Mutating a minibinder against a helix-turn-helix transcriptional regulator

The target is a helix-turn-helix transcriptional regulator from Eubacteriales.

Target sequence: MVCSLKQFGKRVRRRRTDLGIKQKELAAKINISNNHLSNIENGKAVPSFFTFLDICSALNVNPSYLIDGSIYSIESEIAEKLNKKSEEDKKKISKIIDAFPDK

Starting binder: HLTPEEAAAGAEEDEKVMVEELKKSLTPEQVEILAAINRNFVEGLLLWDDAIDIKEERGLGSEENRKELEETLKKIEKVSAKFTKLLDELEAAS

Co-folded model of the target and the binder:
């Protein structure tokens, strides 16, 4: 679980628009208010674990797509500079912590 | 604009609604574990949001910001470990 609320919200919005789904249609499908979904997509609200799972189901994505996207991007950039660490960084969420050395 | 408490408010309301539905089909132990998973998930997202804000928006030129980031990452480690433990507890209770 490694991403900002803004990064998470952007991935939700991007996947939703790629699927041609209107924001109101998604909010209705996952049974939350239009305002709550708008706040989630703009990084201004945190989804509950259950709403998060409903979003994944409605958008037909694995949880990792929405959460690990920024992690994968950071890992890929750092791995190129650090050679073979990219393979270790794909194992567990704890590998993302190593991408932020204690500087 | 929103405080961390305001950002989490929707997730807290969602938890209440979901807990009432879960009580209809699950044991009290399962409901308690799922509620804990939800709170752990929300806390984890907020901590990561803070860490990224410190790094990307506030910057690491300040020793204060570097210390705050280190403290936040330690909290994330604990929350991540607890998330795994809670998933194991849910499996055992199922």
């Amino acid at each position: 679980m490694v991403c900002s609320l803004k990064q998470f919200g952007k991935r939700v919005r991007r996947r939703r628009t790629d699927l041609g789904i209107k924001q109101k249609e998604l909010a209705a499908k996952i049974n939350i208010s239009n305002n709550h979904l708008s706040n989630i997509e703009n990084g201004k609200a945190v989804p509950s674990f259950f709403t998060f799972l409903d979003i994944c189901s409605a958008l037909n994505v694995n949880p990792s797509y929405l959460i690990d996207g920024s992690i994968y991007s950071i890992e890929s950039e750092i791995a190129e500079k650090l050679n073979k660490k990219s393979e270790e960084d794909k194992k567990k969420i704890s590998k993302i912590i190593d991408a932020f050395p204690d500087k | 604009h929103l405080t961390p408490e305001e950002a989490a408010a929707g997730a807290e309301e969602d938890e209440k609604v979901m807990v009432e539905e879960l009580k209809k089909s699950l044991t009290p132990e399962q409901v308690e574990i799922l509620a804990a998973i939800n709170r752990n998930f929300v806390e984890g997202l907020l901590l990561w949001d803070d860490a990224i804000d410190i790094k990307e928006e506030r910057g690491l030129g300040s020793e204060e910001n570097r210390k705050e980031l280190e403290e936040t990452l330690k909290k994330i480690e604990k929350v991540s470990a607890k998330f795994t433990k809670l998933l194991d507890e849910l499996e055992a209770a199922s």

Every structure and outcome here is a computational prediction, and none is a lab measurement.

1. Ala7Pro and Asp49Tyr change a helix 1 alanine that shares a backbone hydrogen bond with target Val46, and a helix 2 aspartate that touches target Leu5 and bonds to its backbone. If I had to sum up the prediction, it'd be far worse. No reliable pose emerges. Proline may distort the backbone, or tyrosine may be too bulky.

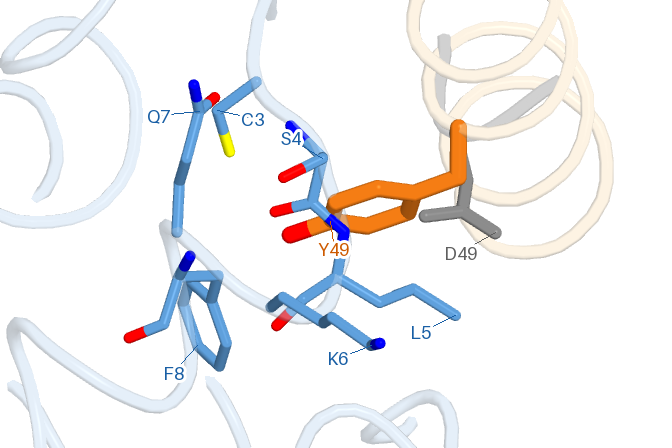
Asp49Tyr on the parent's pose near target Ser4 and Leu5, with the old side chain gray, the new one orange and target residues blue. The close-ups each come from a single predicted structure, whose polar contacts are dashed; the discussion ignores those that don't recur across predictions.

2. Trp48Phe and Glu77Phe replace a helix 2 tryptophan, which lies against target Met1 and Val2 and hydrogen-bonds to the Met1 backbone, and a helix 3 glutamate without lasting contacts. The predicted outcome, relative to the parent, is a large loss. The binder's placement becomes uncertain, so contacts can't tell us which mutation is responsible.

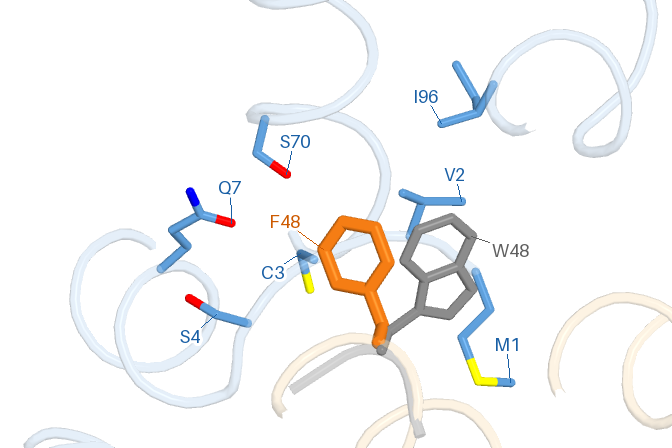
Trp48Phe on the parent's pose, near target Met1, Val2 and Cys3.

3. Met18Phe alters a helix 1 contact with target Phe50, while Phe41Tyr alters a helix 2 ring nestled against target Met1, Ser48, Phe49 and Phe52. This form is predicted to perform far worse than the parent, with no dependable pose. Burying tyrosine's hydroxyl could be costly, though the stiffer residue at binder position 18 could also be responsible.

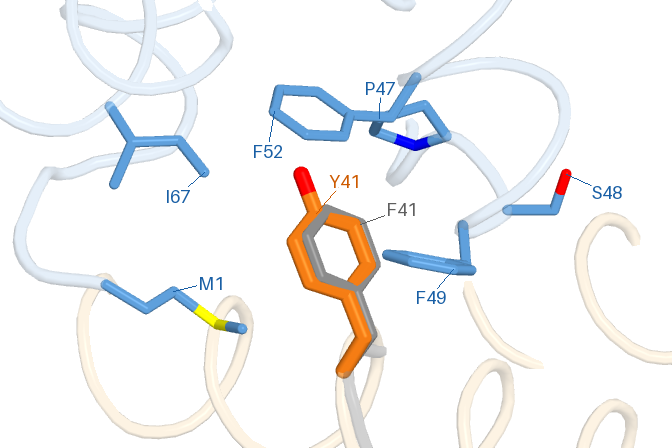
Phe41Tyr on the parent's pose, among target Ser48, Phe49 and Phe52.

4. Ile37Thr and Asp49Glu both fall in helix 2, where the old residues meet target Phe49 and Leu5, respectively. With these mutations, the complex is expected to form much less readily, and no convincing arrangement appears. Threonine offers less hydrophobic surface, and glutamate may overshoot the backbone that aspartate reaches.

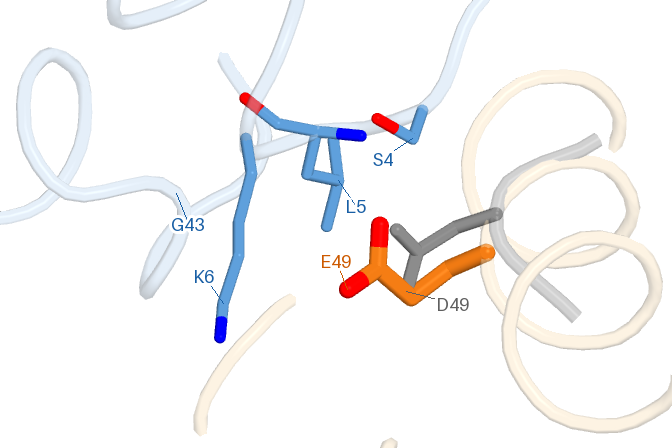
Asp49Glu on the parent's pose, near target Ser4, Leu5 and Lys6.

5. Ala7Trp and Met18Arg change the helix 1 partners of target Val46 and Phe50. In a word, the prediction is worse. Binder Trp7 touches target Leu5 and Lys44 through Val46, but loses the backbone bond. Binder Arg18 still meets target Phe50, adding a salt bridge to Asp54 and a bond to the Ile30 backbone. However, the binder shifts, and its Ala11 and Asp14 stop packing against target Ser48. The disruption apparently outweighs the additions.

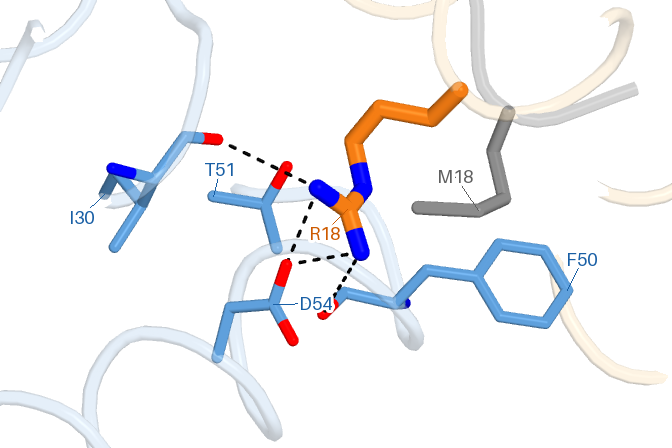
Met18Arg near target Ile30, Phe50 and Asp54, with the parent overlaid on the new pose.

6. Asp14Glu lengthens a helix 1 acid that hydrogen-bonds to target His36 and Thr51, and Ile52His replaces a helix 2 contact with target Ser4. The computed outcome is a gain, and this becomes the parent. Binder Glu14 keeps both bonds and adds others to the side chain and backbone of target Ser48, while binder His52 spans target Val2 through Ser4. Either could explain the gain, which survives a shift that takes binder Leu22 off target Phe50.

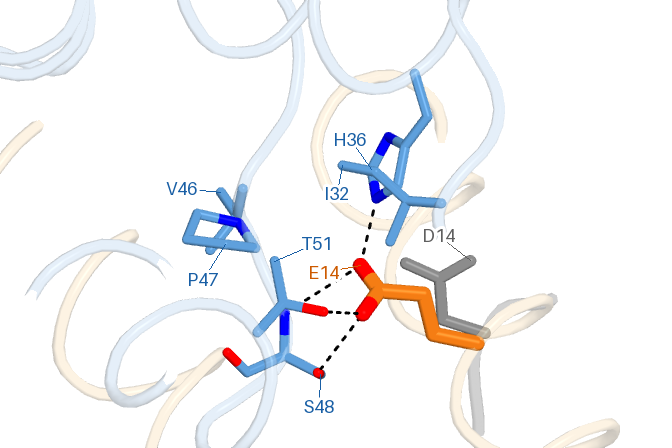
Asp14Glu near target His36, Ser48 and Thr51, with the previous parent overlaid on the new pose.

7. Leu22His changes that now disengaged helix 1 leucine, and Lys55Ile changes a helix 2 lysine grazing target Ser73 and Ile74. The modelled variant performs far worse than the parent. Binder Ile55 rests against target Ile74, and binder His22 finds no regular partner. These contacts don't explain the drop.

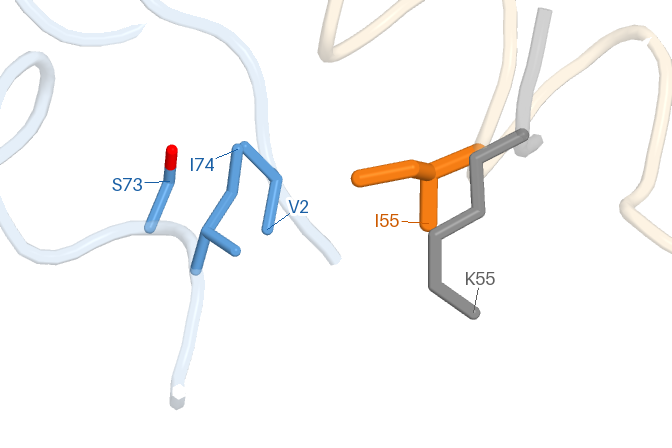
Lys55Ile beside target Val2, Ser73 and Ile74.

8. Glu14Ser and Glu21Leu replace two helix 1 acids, the first bonded to target His36, Ser48 and Thr51, the second just brushing target Lys103. The complex is predicted to form much less readily. Neither replacement holds a contact, the binder moves, and its Ala7 loses the bond to target Val46. Serine is probably too short to sustain the polar network.

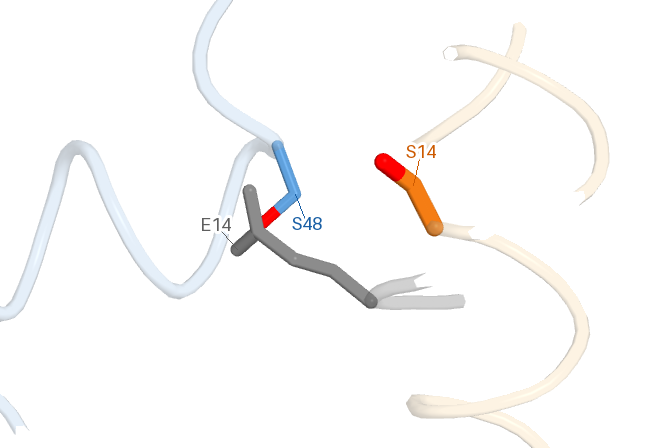
Glu14Ser near target Ser48, with the parent overlaid on the new pose.

9. Asn38Pro replaces a helix 2 residue that touches target Ser48 and bonds to the Phe49 backbone. Alongside it, Glu91Gln changes a helix 3 residue skimming target Lys92 and Ile96. My summary of the prediction is far worse. No trustworthy pose remains, and I suspect proline, which disrupts helices and cannot donate a hydrogen bond.

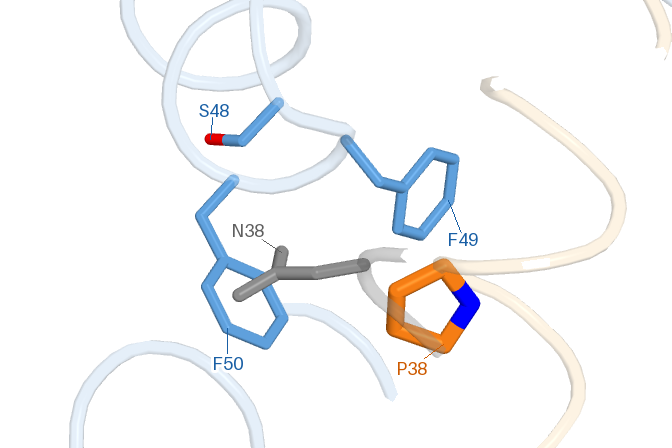
Asn38Pro beside target Ser48, Phe49 and Phe50.

10. His52Thr removes the ring lying along target Val2 through Ser4, and Ser80Asn changes a helix 3 residue lightly touching target Leu82 and Lys85. Compared with the parent, the predicted result is a loss. In the shifted pose, binder Thr52 only grazes target Ser4, and binder Asn80 has no stable partner. Threonine likely covers too little of this loop.

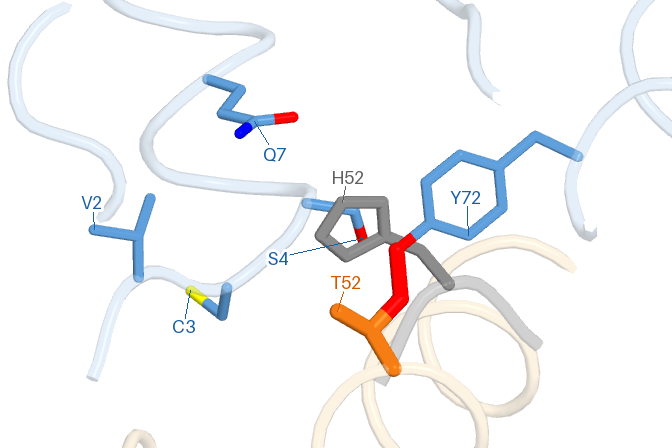
His52Thr beside target Val2, Cys3 and Ser4.

11. Leu45Tyr and Lys55Tyr sit in helix 2, where the leucine contacts target Val46 and Pro47 and the lysine brushes target Ser73 and Ile74. This form is computed to fare far worse than the parent. Binder Tyr45 trades target Pro47 for Leu5 and Phe8, and binder Tyr55 meets target Ile74. The added bulk may displace the binder, whose Glu14 loses its bond to the target Ser48 backbone.

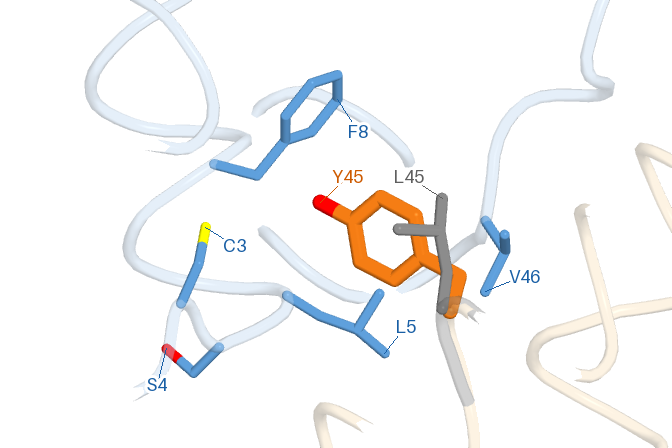
Leu45Tyr near target Leu5, Phe8 and Val46, with the parent overlaid on the new pose.

12. Glu14Ala removes the carboxylate bonded to target His36, Ser48 and Thr51, and Leu73Tyr changes a helix 3 contact with target Ile74. The complex is expected to form less readily. The new residues merely skim target Ser48 and Val2, respectively. As with Glu14Ser, binder Ala7 loses its bond to target Val46, suggesting that glutamate helps position helix 1.

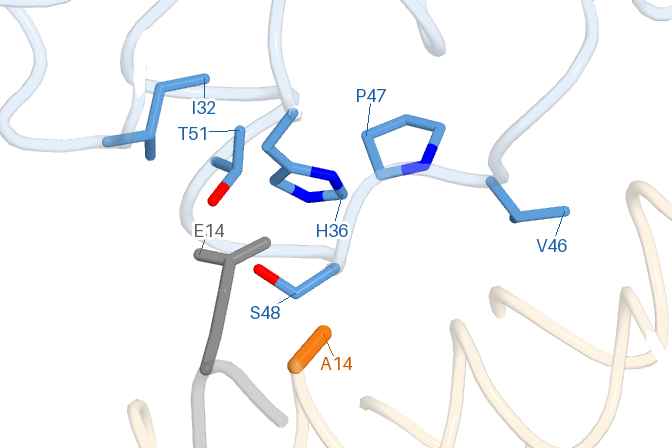
Glu14Ala near target His36, Ser48 and Thr51.

13. Ala7Leu and Leu22Phe enlarge two helix 1 residues, one backbone-bonded to target Val46 and the other without a persistent contact. In a word, the prediction is better, and both carry forward. Binder Leu7 keeps the bond, unlike tryptophan, while touching target Leu5 and Lys44. Binder Phe22 reaches target Phe50 in the adjusted pose. Extra nonpolar packing at either site plausibly helps.

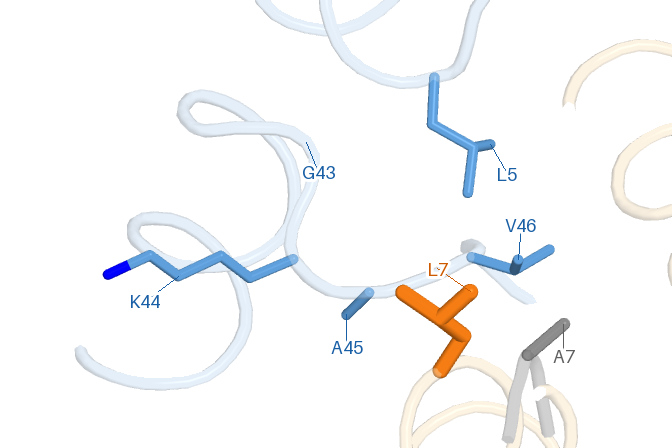
Ala7Leu beside target Leu5, Lys44 and Val46.

14. Phe41Ile and Val42Leu alter neighbors in helix 2. The ring contacts target Ser48, Phe49, Phe52 and Tyr72, and the valine contacts target Val46. The computed outcome against the parent is a large loss, with no well-defined pose. That aromatic patch may prefer a flat, nonpolar ring, although crowding by leucine is also possible.

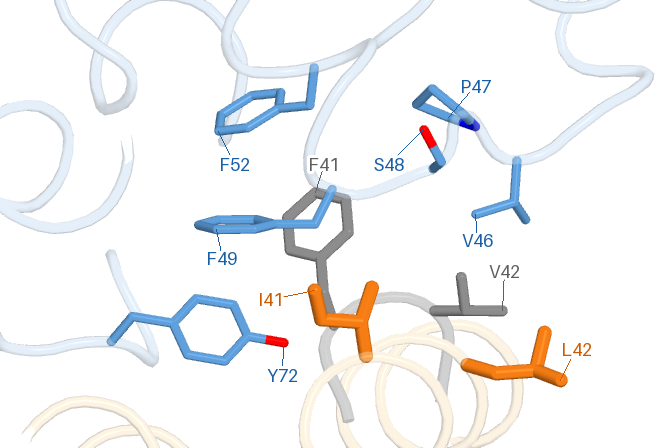
Phe41Ile and Val42Leu on the parent's pose, near target Val46, Phe49 and Phe52.

15. Ala93Gly and Ser94Val change the binder's last two residues, neither in regular contact with the target. This form is predicted to perform about on a par with the parent, which stays. The pose moves, but both positions remain unengaged, probably explaining the indifference.

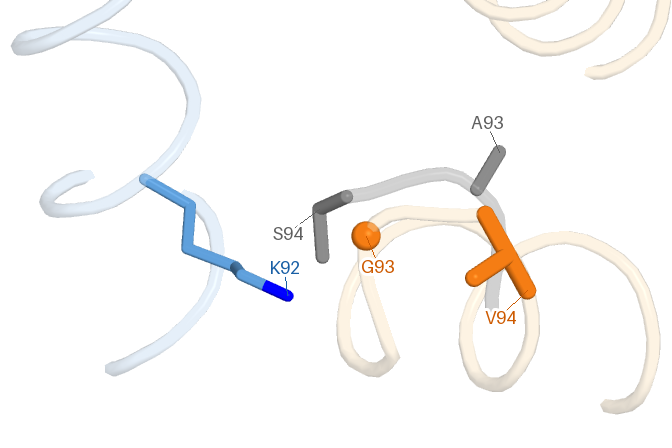
Ala93Gly and Ser94Val near target Lys92, with the parent overlaid on the new pose.

16. Trp48Leu and Asp49Asn change the helix 2 tryptophan, now against target Cys3, Ile67 and Gly69 through Ile71, and the aspartate bonded to target Leu5. The complex is predicted to form more readily, and both mutations are kept. As the pose shifts, binder Leu48 makes only glancing contacts, while binder Asn49 retains target Leu5 and adds a backbone-to-backbone bond with target Cys3. Less bulk or the loss of a charge may let the backbones align.

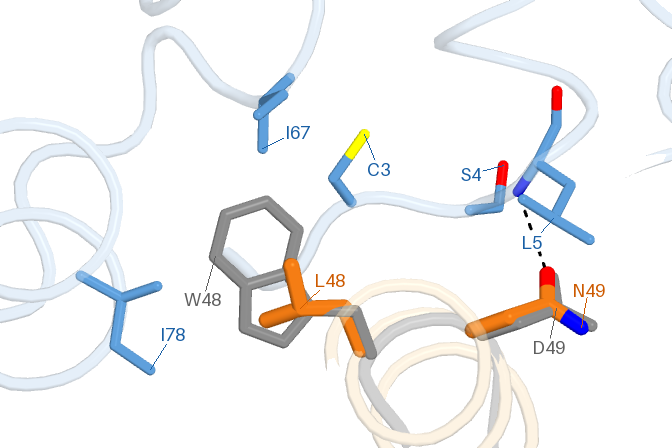
Trp48Leu and Asp49Asn near target Cys3, Leu5 and Ile67, with the previous parent overlaid on the new pose.

The best design is number 16, carrying Ala7Leu, Asp14Glu, Leu22Phe, Trp48Leu, Asp49Asn and Ile52His. It is predicted to be far better than the start, with a confidently modelled interface.

Final sequence: HLTPEELAAGAEEEEKVMVEEFKKSLTPEQVEILAAINRNFVEGLLLLNDAHDIKEERGLGSEENRKELEETLKKIEKVSAKFTKLLDELEAAS

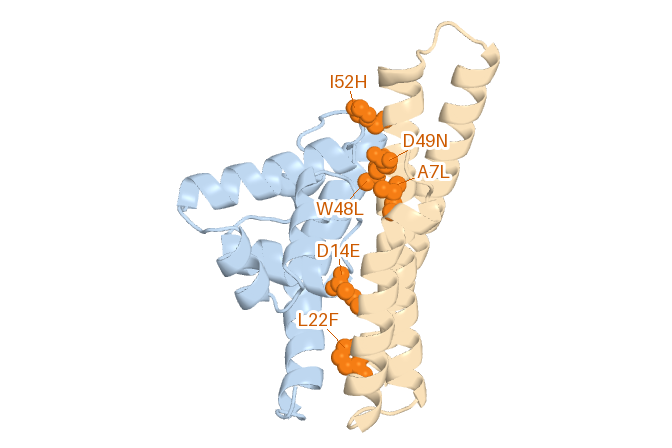
The final complex, with the target pale blue, the binder pale orange and mutated side chains as orange spheres.

Because the mutations come in pairs, individual preferences are inferences. The predictions favor a hydrophobic face over target Val46 through Phe52. Binder Val42, Leu45 and Leu46 cover target Val46; binder Ile37, Phe41 and Phe83 cover target Phe49; and binder Met18, Phe22 and Leu34 cover target Phe50.

Around that face, they favor side chains sized to make or preserve hydrogen bonds. On the binder, that means glutamate at 14 for target His36, Ser48 and Thr51, asparagine at 38 for the target Phe49 backbone, and asparagine at 49, paired with leucine at 48, for the target Cys3 and Leu5 backbones. Leucine at 7 adds packing while keeping the bond to target Val46, and histidine at 52 covers the target's N-terminal loop.

The predictions disfavor designs that put proline in the contacting helices, a small neutral residue at 14, tyrosine or isoleucine at 41, or a longer side chain at 49. Bulky rings at 7 or 45 also deserve caution, since designs carrying them pick up contacts, lose existing hydrogen bonds and are predicted to fare worse.